# Substitutions in an antibody Fv against a phosphotransferase IIB subunit

The starting antibody covered a hydrophobic helix, a neighbouring glycine- and serine-rich loop and a polar strand on the lactose/cellobiose-specific phosphotransferase system IIB subunit from Coriobacteriales. All structures and binding effects were predicted in silico, not measured.

Target: MAIRKIMCACGSGLGSSLIVHMNTEEVVKKLGHPEIEVDHTTISDVNPTAADLFVVGADLGDFISNIPDEQKVVLTNILDKNELERKIAAHLS

Starting Fv: VH: QVQLKESGPGILQPSQTLSLTCSFSGFSIDTDDDWVSWIRQPSGKGLEWLAHIILEGYKSYNPSLKSRLKISKDTSNNQVFLKITSVDTADTATYYCVQEDYGYWGQGTSVTVSS VL: DIVLTQSPGSLAVSLGQRATISCRASESLSSSSSSFFHWYQQKPGQPPKLLIYRASRLASGIPDRFSGSGSRTDFTLTINPVEADDVATYYCQQLIFTQITFGAGTKLEIK

Backbone model:
């Protein structure tokens, strides 16, 4: 799957989504994909056509149930960059 | 009813450390709603962002003041703190704490650094 | 750092007319889904009050004669019609990344 855009969302606010965004940019650059666009948003703006891959906290996974598992990364700890890197790398290959 | 309340010393002398507390009340808080900033406004002047804290590990500071600023929080008491070291008269302002996700502002606390 | 340039610095508008305030950013404040940009109103002796969030969305309790538009680097606050209660200073704010900045403010008066 060719991933050109990743959308990050966590909780009800912009702050935790911004953290996931910043960590995701760092991870995709480390994995050799600085061309991938990373955005962040609130749950109300999440829809299946907004991006190629969605990165979300576990508390939101049920809210985007209409997005296929191959299009989403669900984080158990949004601060864990190793979890994030591992799960994103699986989608980039 | 969401309320933020700042508290501080009112009056300081130059070279002292300014310590500010933001207390939250009436919050229906989940862990994702704790993006808090400190912003100051000298009398008759504009707004200057100082620092913010998001969750436990993400902090950011105004680069021009970064060496003098420390932000922290105590989630068990529902408080956020800001310290500004080595104050001078240029630090005289009204200080606000702000919940950035929803744009909730405290009423502000006036701080005067007298010479 | 992202610089926000507000214009005009002040304006005077007759009651019932349209007021337009612009804010230009030195870098894009938009992703494909949202703009990380707010408008605030501040009256003397009060904290700022959120008017418009994410460039175009009306905050709770704000009358619909306030509206926001624009994206990327160019944003506009429109007040139509202007009422006496609108005398205030208006600030734009960006919060897209690690730092938050404000415009210098626009003072609105009734002429």
């Amino acid at each position: 799957m060719a991933i050109r855009k990743i959308m990050c969302a966590c909780g009800s606010g912009l702050g935790s989504s911004l953290i996931v965004h910043m960590n995701t940019e760092e991870v995709v650059k480390k994995l050799g994909h600085p061309e991938i666009e990373v955005d962040h948003t609130t749950i109300s703006d999440v829809n299946p056509t907004a991006a190629d891959l969605f990165v979300v906290g576990a508390d939101l996974g049920d809210f985007i149930s209409n997005i296929p598992d191959e299009q989403k990364v669900v984080l158990t700890n949004i601060l864990d960059k190793n979890e994030l890197e591992r799960k994103i790398a699986a989608h980039l290959s | 009813q969401v309320q933020l309340k700042e508290s501080g010393p009112g009056i300081l002398q130059p070279s002292q450390t300014l310590s500010l507390t933001c207390s939250f009340s009436g919050f229906s808080i989940d862990t994702d709603d704790d993006w808090v900033s400190w912003i100051r406004q000298p009398s008759g002047k504009g707004l200057e962002w100082l620092a913010h804290i998001i969750l436990e590990g993400y902090k950011s500071y105004n680069p021009s003041l970064k060496s003098r600023l420390k932000i922290s929080k105590d989630t068990s008491n529902n408080q956020v703190f800001l310290k500004i070291t080595s104050v001078d008269t240029a630090d005289t302002a009204t200080y606000y704490c702000v919940q950035e996700d929803y744009g909730y502002w405290g009423q502000g606390t006036s701080v005067t650094v007298s010479s | 750092d992202i610089v926000l340039t507000q214009s005009p610095g002040s304006l005077a508008v007759s009651l019932g007319q349209r007021a337009t305030i612009s804010c230009r950013a030195s870098e894009s404040l938009s992703s494909s889904s949202s703009s990380f940009f707010h408008w605030y109103q501040q009256k003397p002796g009060q904290p700022p009050k959120l008017l418009i969030y994410r460039a175009s969305r009306l905050a709770s309790g704000i009358p619909d004669r306030f509206s926001g538009s624009g994206s990327r680097t160019d944003f506009t606050l429109t007040i139509n019609p202007v009422e006496a209660d609108d005398v205030a200073t208006y600030y734009c704010q960006q919060l897209i990344f690690t730092q938050i900045t404000f415009g210098a403010g626009t003072k609105l008066e009734i002429k």

H: and L: mark the binder's heavy and light chains, each numbered sequentially; unprefixed residues belong to the target. Each step was compared with the incumbent, the best design so far.

## Step 1: H:Ser28→Pro, H:Leu55→Asn

Introduced together, H:Ser28→Pro and H:Leu55→Asn compromised predicted affinity and left no reliable pose. H:Ser28 had no steady contact, whereas H:Leu55 had rested against Ser16, Ile19 and Leu79. A polar amide may have suited that greasy patch poorly, though proline could also have distorted CDR-H1.

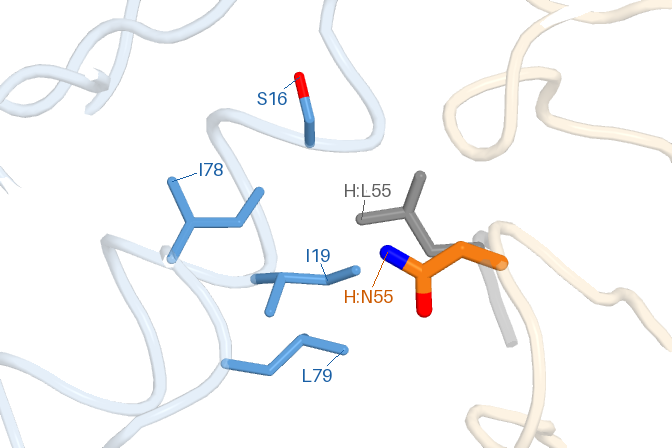
H:Leu55→Asn near Ser16, Ile19 and Leu79, with the old side chain gray, the new one orange and target residues blue. Each close-up shows one of several predicted models, with close polar atoms joined by dashes; the text follows the consensus of the predictions, so the two can differ.

## Step 2: H:Asp32→Trp, H:Ile54→Arg

H:Asp32→Trp with H:Ile54→Arg was predicted to be affinity-reducing. H:Asp32 had touched Ser16, close to the like-charged Asp59, and H:Ile54 had covered Gly15 and Ile19. The variant could not be placed confidently; added bulk may have outweighed any relief of repulsion.

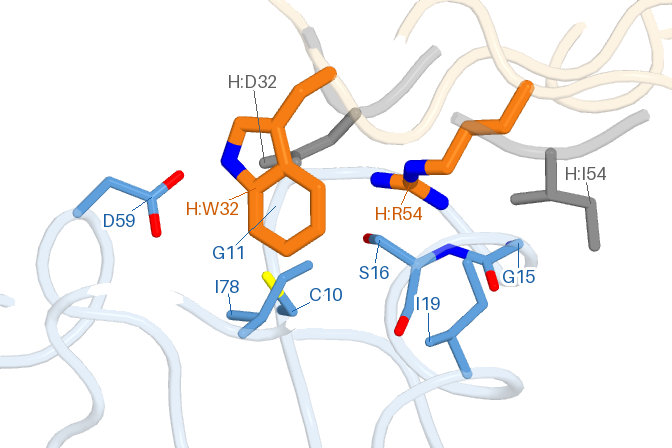
H:Asp32→Trp and H:Ile54→Arg near Gly15, Ser16, Ile19 and Asp59.

## Step 3: H:Trp35→Leu, L:Ser35→Gly, L:Thr98→Lys

With H:Trp35→Leu, L:Ser35→Gly and L:Thr98→Lys, predicted affinity increased, and the variant became the incumbent. H:Leu35 kept the tryptophan's contacts with Leu14 and Leu18 but left Gly15. L:Lys98 still touched Met22, and L:Gly35 made no steady contact.

H:Asp32 and H:Asp33 gained hydrogen bonds to Ser16, while the H:Asp101–Gly15 hydrogen bond and L:Arg57–Asp45 salt bridge disappeared. The smaller leucine may have let CDR-H1 settle closer, but its contribution was not isolated.

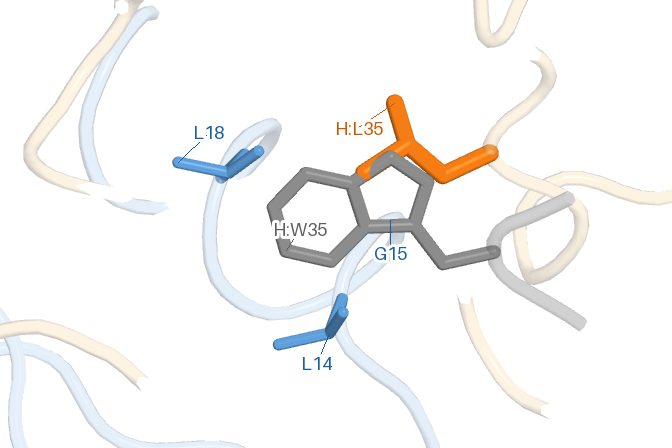
H:Trp35→Leu beside Leu14, Gly15 and Leu18.

## Step 4: H:Leu35→Gln

On its own, H:Leu35→Gln lowered predicted affinity and gave no dependable pose. Glutamine is similar in size but polar, suggesting that the site against Leu14 and Leu18 needed a hydrophobic partner.

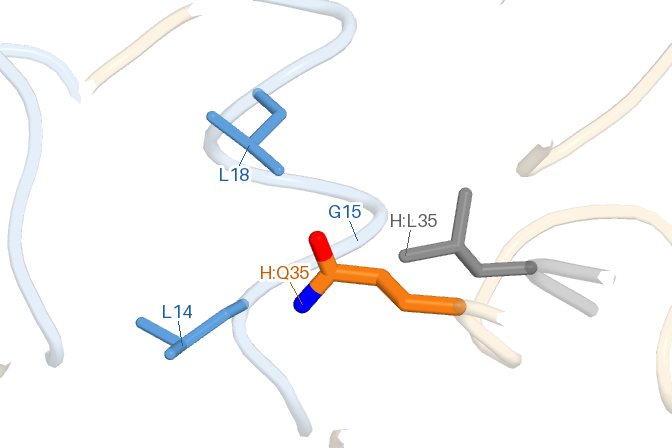
H:Leu35→Gln beside Leu14, Gly15 and Leu18.

## Step 5: H:Ile54→Leu, L:Phe36→Trp

H:Ile54→Leu plus L:Phe36→Trp was modelled as strongly affinity-reducing, with no trustworthy pose. H:Ile54 had contacted Gly15, Leu18 and Ile19, while L:Phe36 lay against Leu14, His40 and Thr42. Both replacements stayed hydrophobic, so altered branching or a larger ring probably spoiled the fit.

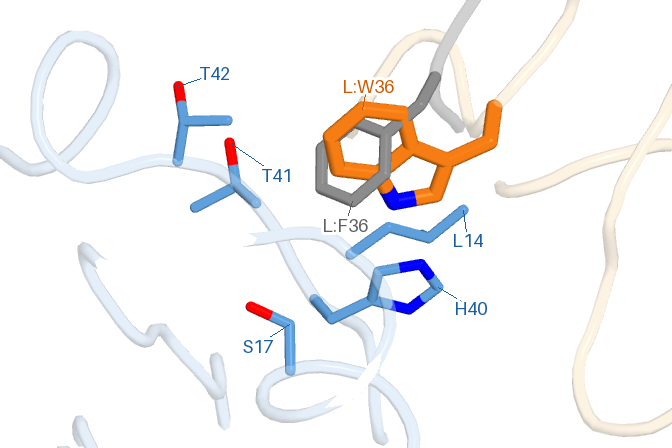
L:Phe36→Trp among Leu14, His40 and Thr42.

## Step 6: H:Ile54→Val, H:Ser60→Thr, L:Leu95→Phe, L:Ile96→Lys

Predicted affinity rose for the variant combining H:Ile54→Val, H:Ser60→Thr, L:Leu95→Phe and L:Ile96→Lys, and it became the incumbent. H:Val54 retained Gly15 and Ile19 but released Leu18, which L:Phe97 picked up. L:Phe95 packed against Leu14, where the leucine had only grazed His40. Neither H:Thr60 nor L:Lys96 made steady contact. Better coverage of the target's leucines was a plausible cause.

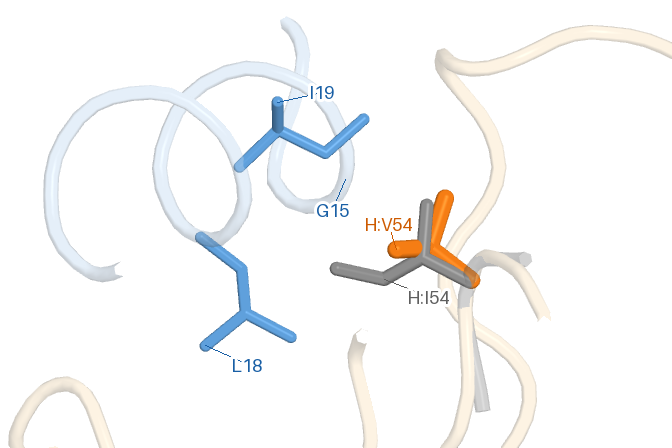
H:Ile54→Val near Gly15, Leu18 and Ile19.

## Step 7: H:Val36→Ile, L:Phe97→Gly

Introducing H:Val36→Ile and L:Phe97→Gly roughly conserved predicted affinity, so the incumbent stayed. The ring's packing on Leu18 and His21 gave way to glancing contacts, and H:Ile36 had no steady contact. New packing by H:Leu55 on Ile19 and L:Lys98 on Met22 may have compensated.

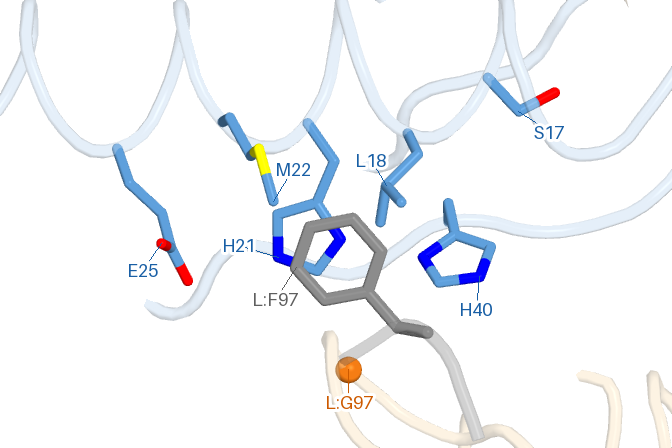
L:Phe97→Gly near Leu18, His21 and His40.

## Step 8: H:Thr31→Asp, H:Glu100→His, L:Arg57→Lys

The set H:Thr31→Asp, H:Glu100→His and L:Arg57→Lys was computed to be affinity-reducing. Of the old residues, only H:Glu100 had brushed the target, at Leu14, and no replacement made steady contact. The contacts did not explain the loss.

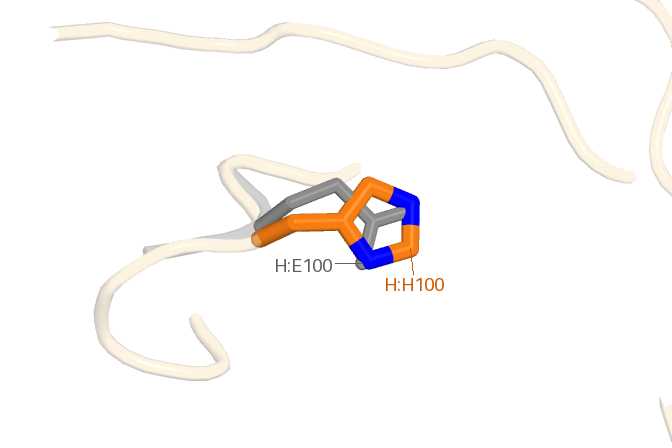
H:Glu100→His, with no target residue close enough to draw.

## Step 9: L:Phe97→Tyr

The L:Phe97→Tyr variant's predicted affinity was about maintained, and it was not adopted. Tyrosine kept Leu18 and His21, reached Met22 and hydrogen-bonded to Glu25. That bond may merely have repaid the cost of stripping water from both partners.

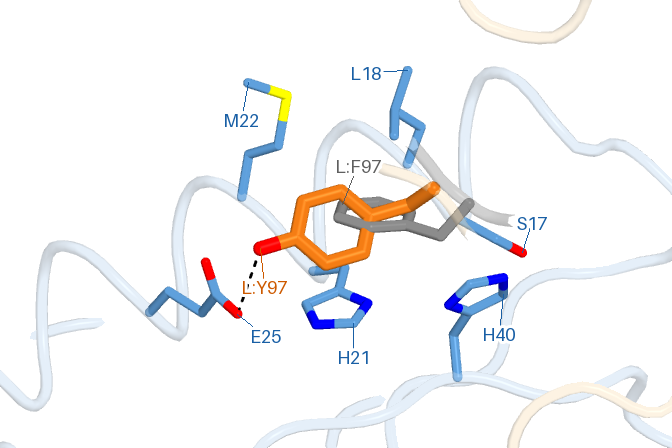
L:Phe97→Tyr near Leu18, His21, Met22 and Glu25.

## Step 10: H:Leu35→Trp, H:Val54→Ile, L:Phe97→Tyr

Together, H:Leu35→Trp, H:Val54→Ile and L:Phe97→Tyr weakened predicted binding. H:Trp35 touched Leu18 instead of Leu14, H:Ile54 regained Leu18, and L:Tyr97 had no steady contact. Since tyrosine alone had been neutral, the larger heavy-chain residues were the likelier cause, perhaps through crowding around Leu18.

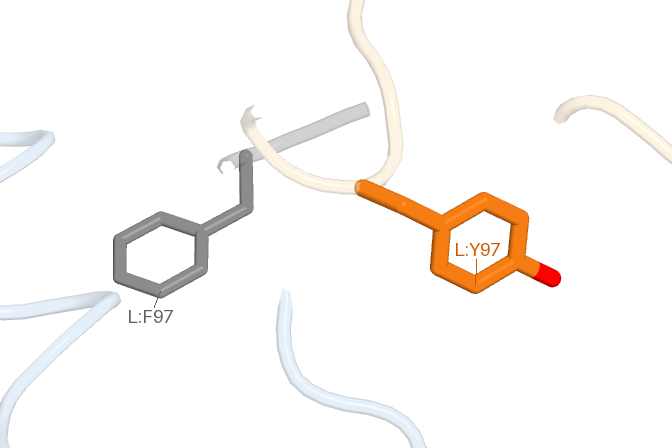
L:Phe97→Tyr, with no target residue within drawing range.

## Step 11: H:Glu100→His, L:Phe97→Gly

H:Glu100→His with L:Phe97→Gly was affinity-reducing in the prediction. H:His100 skimmed Leu14 as glutamate had, and L:Gly97 gave up firm packing on Leu18 and His21, although H:His52 and L:Lys98 gained contact with Leu18. The histidine also featured in step 8, making it a suspect, though it was never tested alone.

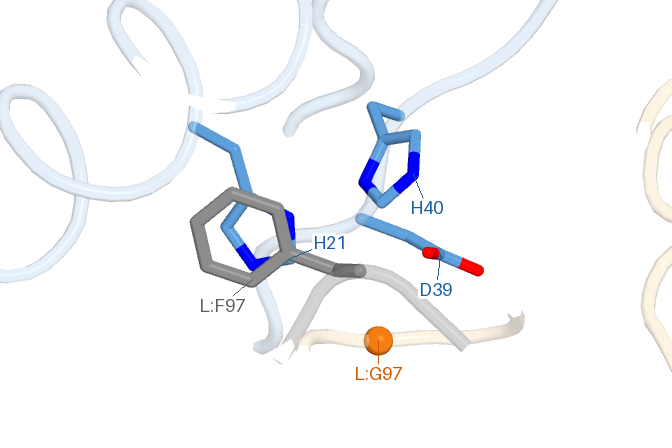
L:Phe97→Gly near His21, Asp39 and His40.

## Step 12: H:Leu35→Met, H:Leu55→Asn, L:Phe97→Tyr

Predicted affinity fell sharply with H:Leu35→Met, H:Leu55→Asn and L:Phe97→Tyr. H:Met35 lost Leu14 and only grazed Gly15 and Leu18, H:Asn55 lost Leu79, and L:Tyr97 traded Leu18 and His21 for Glu25. Losing hydrophobic packing across the site probably accounted for the drop.

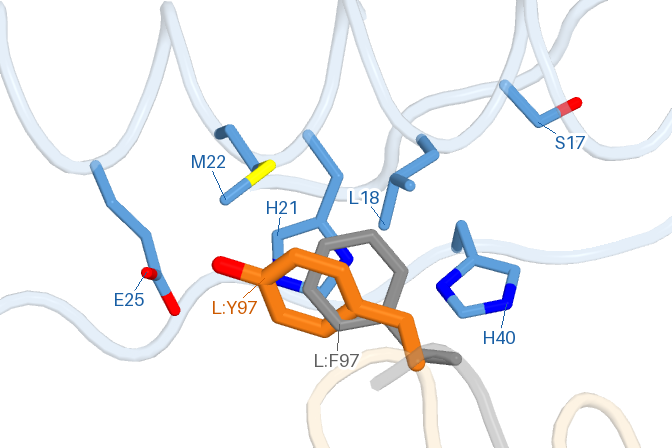
L:Phe97→Tyr beside Leu18, His21 and Glu25.

## Step 13: H:Val54→Ile, L:Gly35→Ser, L:Lys96→Tyr, L:Phe97→Tyr

Introduced as a group, H:Val54→Ile, L:Gly35→Ser, L:Lys96→Tyr and L:Phe97→Tyr compromised predicted affinity. The pose shifted: H:Ile54 exchanged Gly15 for Leu79, both tyrosines made only marginal contact, and L:Ser35 had no steady partner. L:Phe36 lost Leu14 and L:Lys98 lost a salt bridge to Glu25, suggesting that the damage spread beyond the substituted positions.

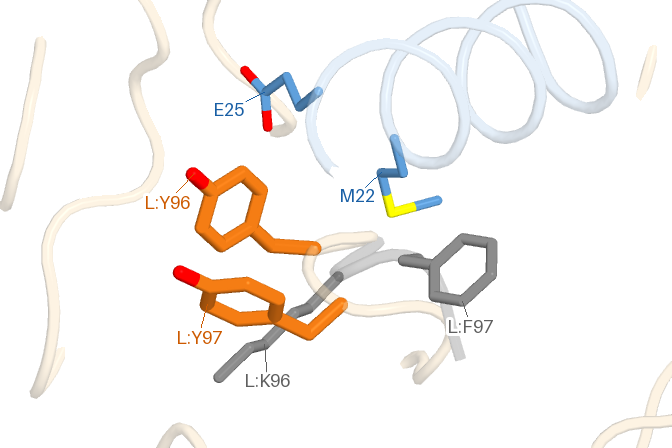
L:Lys96→Tyr and L:Phe97→Tyr near Met22 and Glu25.

## Step 14: H:Val54→Glu, H:Asp101→Ser, L:Ser31→Ala

H:Val54→Glu, H:Asp101→Ser and L:Ser31→Ala were jointly predicted to be strongly affinity-reducing, and no confident placement emerged. Glutamate brought charge to the nonpolar site at Gly15 and Ile19, while serine removed the carboxylate that had hydrogen-bonded to the Leu14 backbone. Either could have been costly; L:Ser31 had no steady contact to lose.

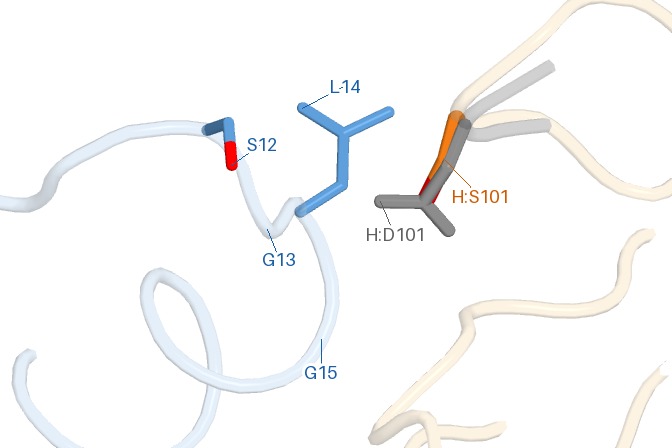
H:Asp101→Ser near Ser12, Gly13, Leu14 and Gly15.

## Step 15: H:Asp34→Val, L:Leu29→Ser

With H:Asp34→Val and L:Leu29→Ser, predicted affinity increased, and both were carried forward. H:Val34 brushed Gly15 as aspartate had, and L:Ser29 added a faint touch on Asp39. These contacts explained little; altered loop conformations were a possibility.

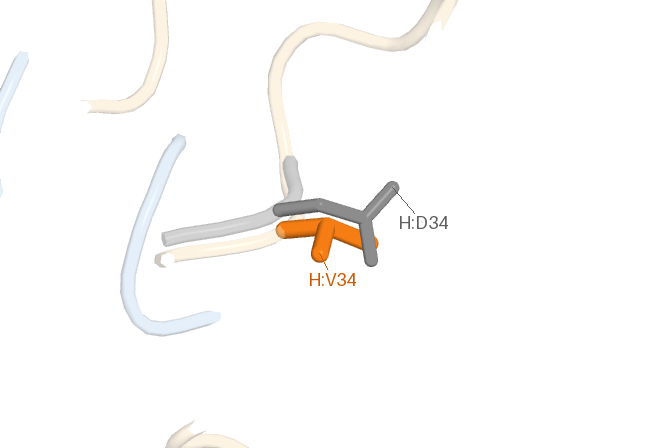
H:Asp34→Val, with no target residue near enough to show.

## Step 16: H:Val36→Ile

Introduced alone, H:Val36→Ile improved predicted affinity and was kept. Neither side chain made steady target contact, so the extra carbon presumably acted through packing inside the antibody. In step 7, on an earlier incumbent and paired with L:Phe97→Gly, it had brought no net gain.

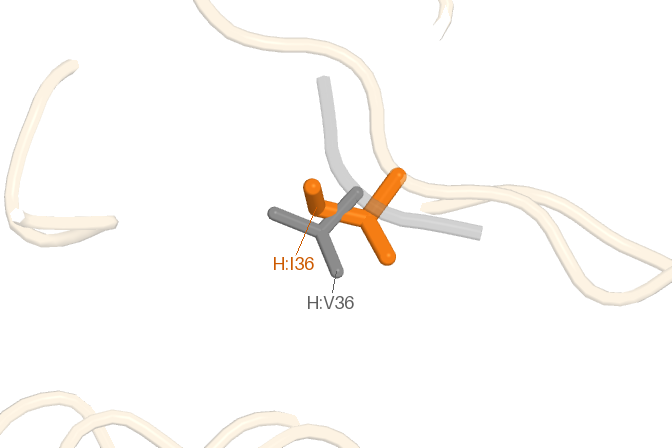
H:Val36→Ile, with no target residue close enough to appear.

## The resulting design

The step 16 variant was the best overall, with a confidently modelled interface and far better predicted binding than the start. It combined the substitutions from steps 3, 6, 15 and 16.

Final Fv: VH: QVQLKESGPGILQPSQTLSLTCSFSGFSIDTDDVLISWIRQPSGKGLEWLAHIVLEGYKTYNPSLKSRLKISKDTSNNQVFLKITSVDTADTATYYCVQEDYGYWGQGTSVTVSS VL: DIVLTQSPGSLAVSLGQRATISCRASESSSSSSSGFFHWYQQKPGQPPKLLIYRASRLASGIPDRFSGSGSRTDFTLTINPVEADDVATYYCQQFKFKQITFGAGTKLEIK

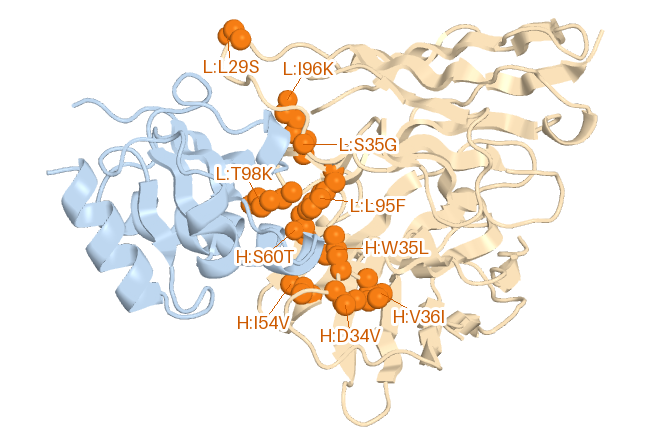
The whole final complex, with the target pale blue, the binder pale orange and side chains that differ from the start as orange spheres.

## What this target wants from a binder

The predictions favored a hydrophobic collar around Leu14, formed by H:Leu35, L:Phe36 and L:Phe95, with H:Asp101 hydrogen-bonding to its backbone. Compact H:Val54 suited Gly15 and Ile19, while H:Tyr58 covered Ile19, Met22 and Leu79 and hydrogen-bonded to Asn23.

Polar contacts surrounded this core. In the final model, the backbones of H:Asp32 and H:Asp33 bonded to Ser16 and Gly15. L:Lys98 laid its aliphatic stem on Leu18 and His21 and formed a salt bridge with Glu25. Small CDR-L1 serines and glycine bonded to Lys5, Glu37, Thr41, Asp45 and Ala50, and the backbones of L:Phe95 and L:Phe97 engaged His40 and Asp39. The side chain at L:97 appeared more negotiable, while isoleucine was preferred at H:36, behind the interface.

The predictions disfavored polar glutamine at H:35. From combined substitutions, and so less certainly, they also argued against tryptophan or methionine there, larger or charged residues at H:54, asparagine at H:55, histidine at H:100, tryptophan at L:36 and loss of H:Asp101.